The target was a winged helix-turn-helix transcriptional regulator from Bacillota, possibly a single domain of it.

Target sequence: MELTKLLKAMSDETRFKILTLLLEHNYCVRGLAKKLDLSEAAVSQHLKILKEAELIVGEKKGYFMHYDVKRDKLHQISSQIEELALIERKTCKPENANCKTSEKTRCHNQKDSSNGYKEGCRHNHGSRHRYKA

Starting minibinder sequence: GGSGYYDVNGERFRVEEVAEIEDDPVAKYKAVLTRGDNTVTIYFDDENMVIMIDVESDSPEEKRRVMELVYEYVNEKQENEDILLSIEEAQ

The two are predicted to dock like this:
Amino acid sequence: MELTKLLKAMSDETRFKILTLLLEHNYCVRGLAKKLDLSEAAVSQHLKILKEAELIVGEKKGYFMHYDVKRDKLHQISSQIEELALIERKTCKPENANCKTSEKTRCHNQKDSSNGYKEGCRHNHGSRHRYKA
Amino acid sequence: GGSGYYDVNGERFRVEEVAEIEDDPVAKYKAVLTRGDNTVTIYFDDENMVIMIDVESDSPEEKRRVMELVYEYVNEKQENEDILLSIEEAQ
């Protein structure tokens, strides 16, 4: 399941509340409907969307439907958001040809080990190294 | 009252408590049942319908088994029987 589809399913205010309630207690559809001040039909439609997104699992058995939130899926989403936050900014490298040379001190390259481009541009850039302690 | 035990699909639970919940806009009553290391709390609304079931157990496997046992029971009974009153009468 693509991250954006998961986010679309859970970003709705009501569906986010449903996930929270199901993580706290084993609510049935009637209980969710009362907590949210919605009809059972409306809650069932939200649950269908969450189930189709694989954020919850459950089987309907008569009056009660027991739904569990897939906590491993929530961890997966968290990891993918972390990866997004860690994308590094691309830098202009001398070997990319069109780096402007008229201001020799403004360009800042992280590392250039190819072809030994020399003295090209250097400019300030913040530290971005992180270590696991 | 009754014997102090309530049968849930062949398993006899001790009725520990049946109480009104004072400060919840949805859950008005609860019944607490125990059997061995299992504690089942069933919550009811103002129409005595089950809205939430909590199970505490020593193992995740037993918790799941007991949860399913109670869900099956409620599904069989709730349309035709007042479960809260039945538990009260067994208390």

Nothing was measured in the lab: all structures were predicted, and each effect was judged by the model's score for the interface.

## Design 1

The starting binder, the first reference for comparison, received two mutations: I to T at position 53 and M to F at position 67. I53, on strand 5, had made backbone hydrogen bonds with target N26 and rested on target F64, while M67, on helix 1, had touched N26. The calculation disfavored the pair. No reliable pose emerged, so any role for polar threonine or bulky phenylalanine remained a guess.

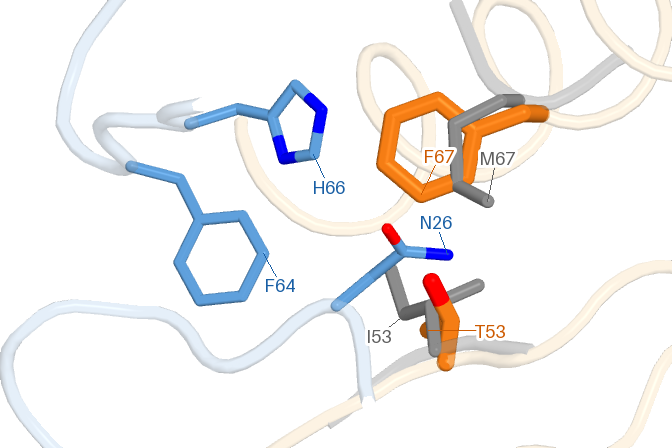
Mutations at 53 and 67 near target N26, F64 and H66, with old side chains gray, new ones orange and target residues blue. These views use one predicted model apiece and draw its polar contacts as dashes; the text counts only contacts that most of the models share.

## Design 2

Loop residue D45 had formed salt bridges with target R30 and K34, and helix residue Y71 had contacted target N26, F64 and H66. With D to Y at position 45 and Y to Q at position 71, computed binding went down sharply. The model could not place this binder confidently. Losing both a charge and a large packing surface may have been responsible.

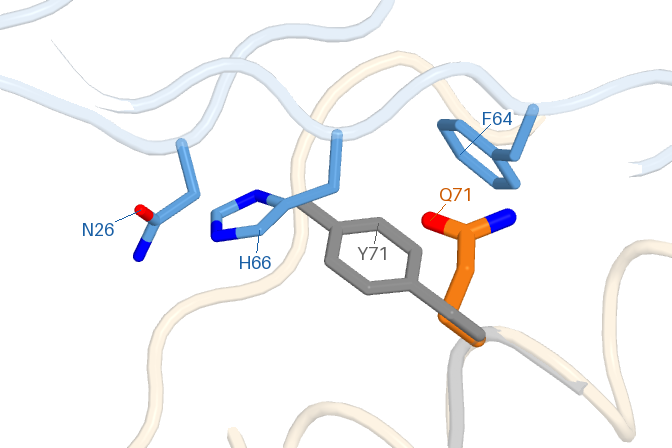
Y to Q at 71, overlaid on the earlier pose, with target N26, F64 and H66.

## Design 3

Helix 1 received M to L at position 67 and Y to I at position 71. M67 had touched target N26, while Y71 had packed against target F64 and H66 and hydrogen-bonded to H66 and the N26 backbone. The result was far superior by the score and became the reference. Both new residues kept the packing contacts, though the tyrosine's hydrogen bonds disappeared. Binder V50 and D54 gained hydrogen bonds to target Y63 and N26, respectively, suggesting that compact aliphatic side chains let the binder settle closer.

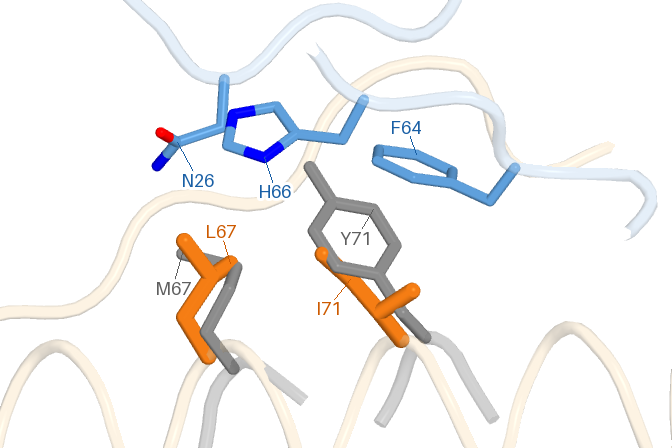
Mutations at 67 and 71 beside target N26, F64 and H66.

## Design 4

This design combined D to N at position 54 with Q to R at position 78. Strand residue D54 had hydrogen-bonded to target H25 and N26, and helix residue Q78 had leaned on target Y63. Computed binding was essentially unchanged, and the reference stayed. N54 only grazed N26 and R78 found no lasting partner, so the original contacts seemed dispensable.

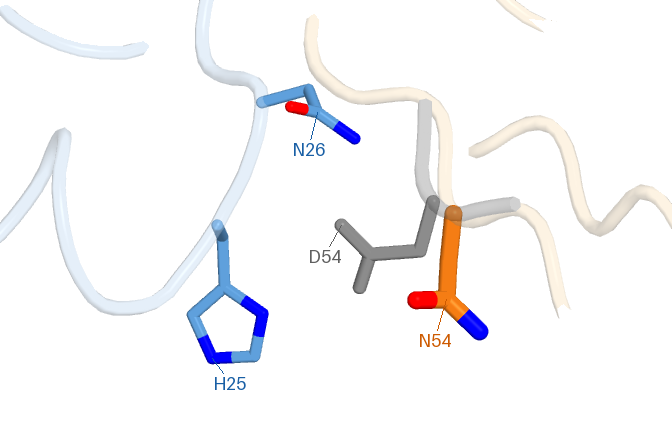
D to N at 54 with target H25 and N26.

## Design 5

The mutations were M to Y at position 52 and N to K at position 75. Strand residue M52 had lain against target H25 and Y27. Helix residue N75 had touched target G62 and F64 and hydrogen-bonded to the backbone of Y63 and F64. The pair was expected to reduce affinity greatly, and gave no trustworthy pose. Lysine probably could not reproduce the short amide's bonding, though tyrosine may also have crowded the strand.

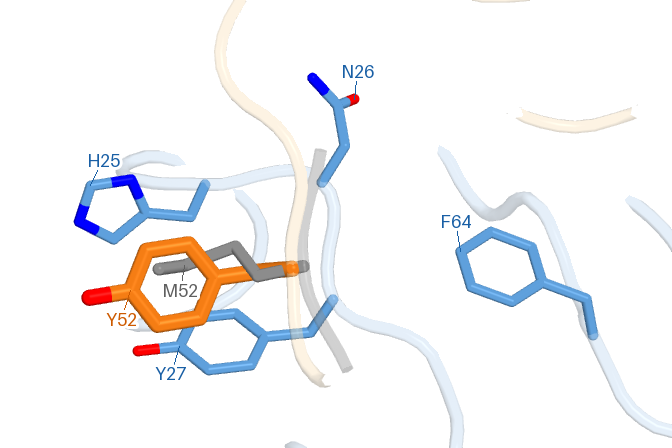
M to Y at 52 with target H25, N26, Y27 and F64.

## Design 6

Y to L at position 6, on strand 1, accompanied L to E at position 85, on helix 2. Neither old residue had steadily touched the target. The calculation favored this design, making it the reference. The new residues also made no lasting contact, and binder D54 lost its bond to target N26, so the contacts did not explain the gain.

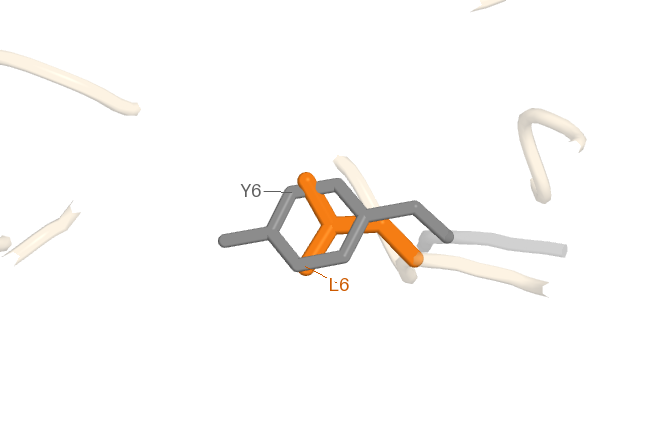
Y to L at 6, with no target residue near enough to draw.

## Design 7

Strand 5 received I to V at position 53 and V to A at position 55. I53 had bonded to target N26 and packed against F64, whereas V55 had merely brushed N26. Computed binding went down. V53 kept the same partners and A55 had none. Although binder D54 gained hydrogen bonds to N26, trimming two hydrophobic side chains may have loosened the packing.

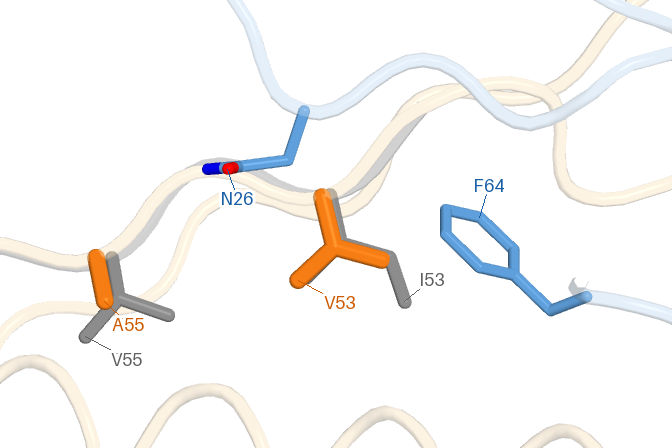
Mutations at 53 and 55 with target N26 and F64.

## Design 8

On the same strand, I51 had paired backbones with target C28 and touched R30 and G31, while M52 had covered target H25 and Y27. I to Y at position 51 with M to L at position 52 was inferior by the score. Y51 kept the pairing but traded R30 for Y27, and L52 added N26. The ring may have fitted less well beside the target's helix.

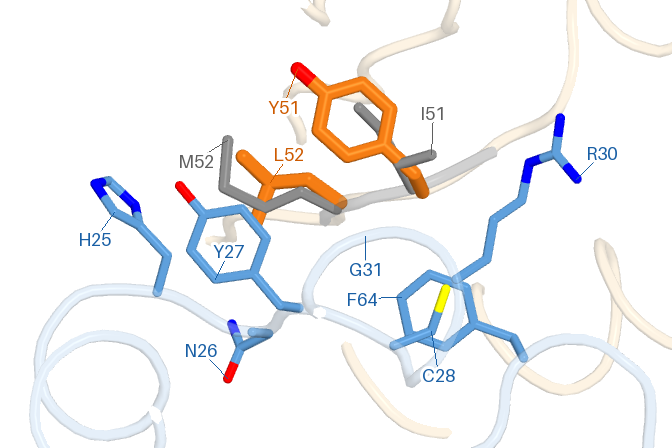
Mutations at 51 and 52 with target H25 through C28, R30, G31 and F64.

## Design 9

D to Y at position 54 and N to D at position 75 replaced the binder's hydrogen-bonding partners for target H25 and for the Y63 and F64 backbone. This was strongly disfavored by the calculation. Y54 hardly reached H25, and both D75 and binder V50 lacked the earlier bonds to Y63. Aspartate cannot donate hydrogen bonds as asparagine does, which may have unsettled this target loop.

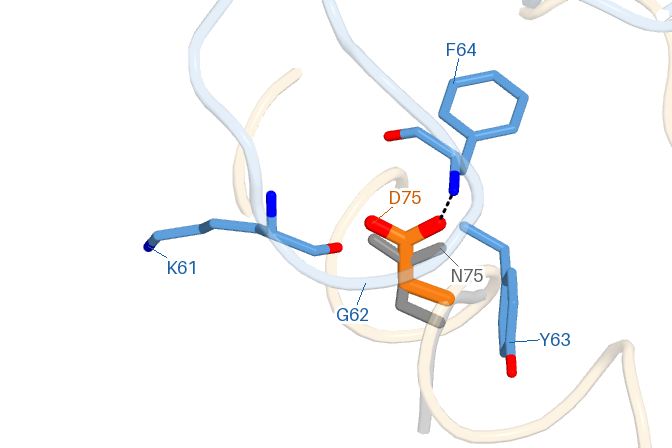
N to D at 75 with target K61 through F64.

## Design 10

The loop before strand 5 received N to R at position 48 and V to P at position 50. N48 had lacked a steady partner, and V50 had touched target F64 and made a backbone hydrogen bond to Y63. The pair was expected to enhance affinity, and the design became the reference. R48 stayed free, while P50 kept both contacts and also packed against Y63. Proline may have stiffened the loop against these rings, though its effect was not isolated.

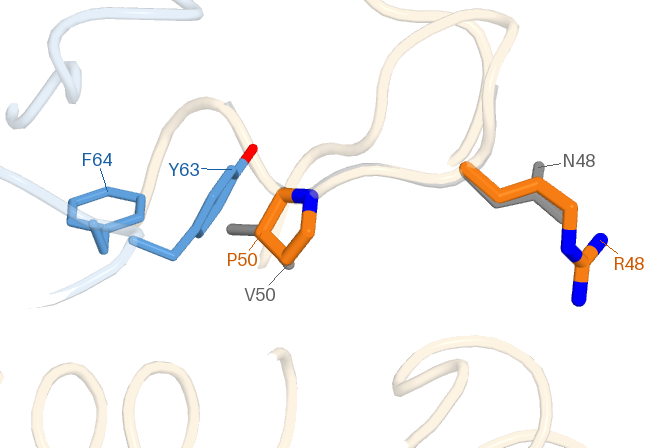
Mutations at 48 and 50 with target Y63 and F64.

## Design 11

D to E at position 45 and N to E at position 75 lengthened the residues that had engaged target R30 and K34 and the loop from G62 to F64. Computed binding fell steeply. Both glutamates retained those contacts, but binder E47 lost its bridge to K34, M49 left R30, and P50 lost its bond to Y63. The extra length plausibly displaced the binder's loop.

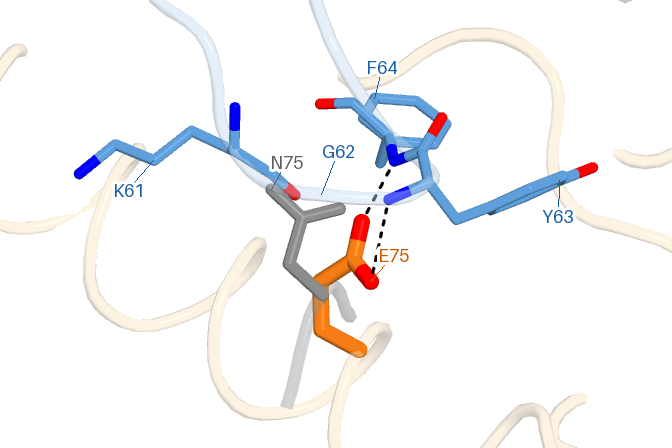
N to E at 75 with target K61 through F64.

## Design 12

D54 had hydrogen-bonded to target H25, and I71 had packed against target F64 and H66. D to S at position 54 plus I to M at position 71 proved far inferior by the score. S54 lost contact, M71 kept both partners, and binder P50 separated from F64. Since design 4 had tolerated losing the H25 bond, altered packing around F64 seemed the likelier cause.

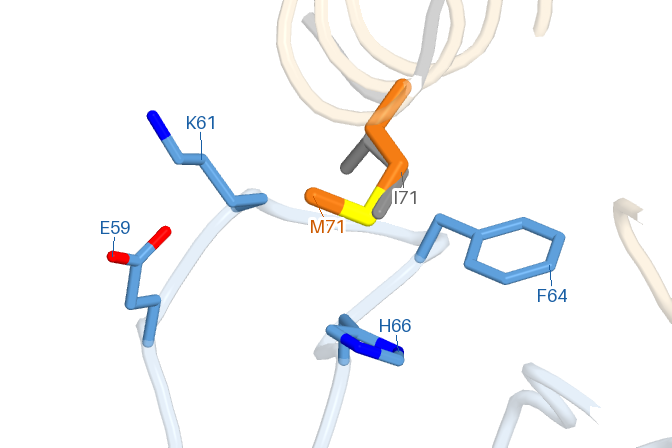
I to M at 71 with target E59, K61, F64 and H66.

## Design 13

The mutations were M to Y at position 49, where the loop methionine had touched target R30 and Y63, and V to Q at position 55, where valine had grazed target N26. The calculation disfavored them. Y49 kept both partners, Q55 had none, and binder E47 lost its bridge to K34. As with alanine, position 55 may have missed a branched hydrophobic side chain.

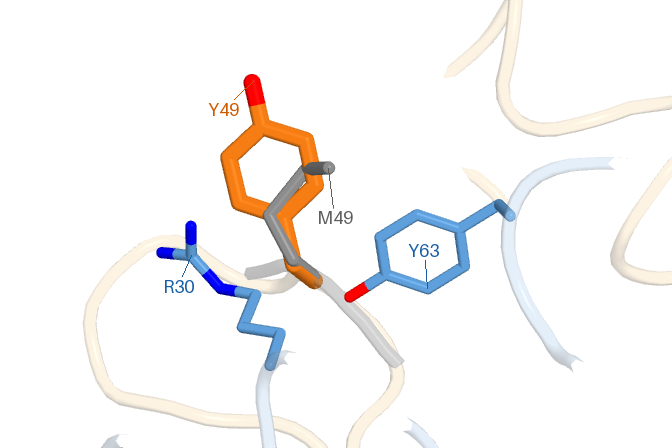
M to Y at 49 with target R30 and Y63.

## Design 14

V to H at position 26 came with V to I at position 55. Binder V26, in a loop, had rested on target K34 and K35, and V55 had skimmed target N26. The score was about level, leaving the reference in place. H26 added a hydrogen bond to the K34 backbone, perhaps offsetting the loss of binder E47's bridge to that lysine. I55 behaved like valine.

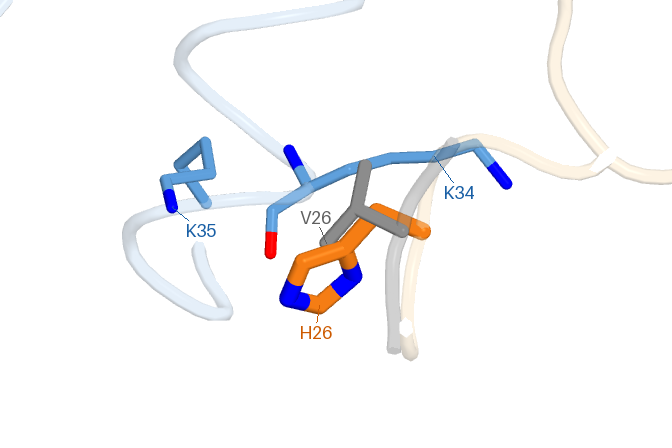
V to H at 26 with target K34 and K35.

## Design 15

This design paired D to N at position 45 with R to I at position 64. D45 had bridged target R30 and K34, while binder R64, on helix 1, had made no steady contact. A large reduction in affinity was expected. I64 remained free, N45 scarcely touched R30, and binder E47 lost both its salt bridges. The charge at 45 apparently anchored the acidic loop.

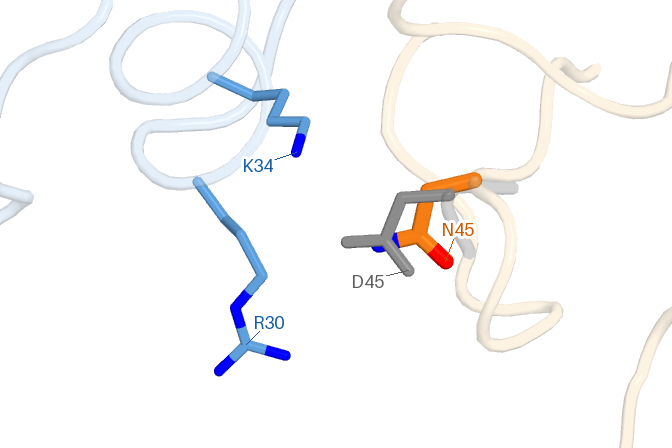
D to N at 45 with target R30 and K34.

## Design 16

L to I at position 67 and N to S at position 75 altered helix residues that had contacted target N26 and the loop from G62 to F64. Computed binding dropped substantially. I67 still touched N26. S75 bonded to the backbone of K61 and F64 but lost the Y63 bond and the F64 packing, suggesting that serine was too small. Binder E47 also lost its bridge to K34.

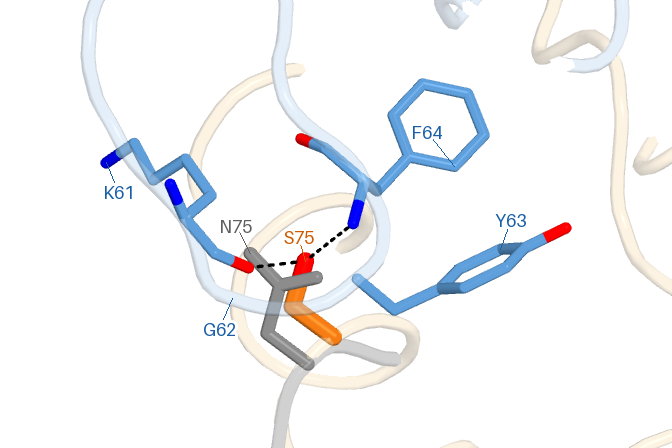
N to S at 75 with target K61 through F64.

## What the predictions favored

Design 10 was the best overall, far superior to the start by the score and with a confidently predicted interface. It carried the mutations from designs 3, 6 and 10.

Final sequence: GGSGYLDVNGERFRVEEVAEIEDDPVAKYKAVLTRGDNTVTIYFDDERMPIMIDVESDSPEEKRRVLELVIEYVNEKQENEDILESIEEAQ

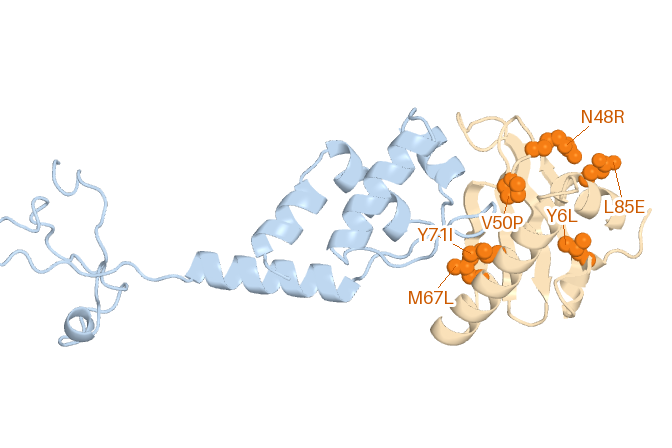
The final complex, with target pale blue, binder pale orange and side chains differing from the start as orange spheres.

The predictions favored a binder strand that paired with target N26 and C28 through I53 and I51, with M52 over H25 and Y27. Beside it, they favored an acidic loop of D45, D46 and E47 facing target R30 and K34. Target Y63, F64 and H66 were best covered by compact nonpolar residues, namely binder P50, I71 and V74, with L67 against N26 and the N75 amide bonding to the target loop's backbone.

Every design replacing D45 or N75 was strongly disfavored. Those with tyrosine at 49, 51 or 52, or smaller residues at 53, were also disfavored, while designs with H26, N54, I55 or R78 held level. Because mutations always came in pairs, these preferences remained inferences for any single position.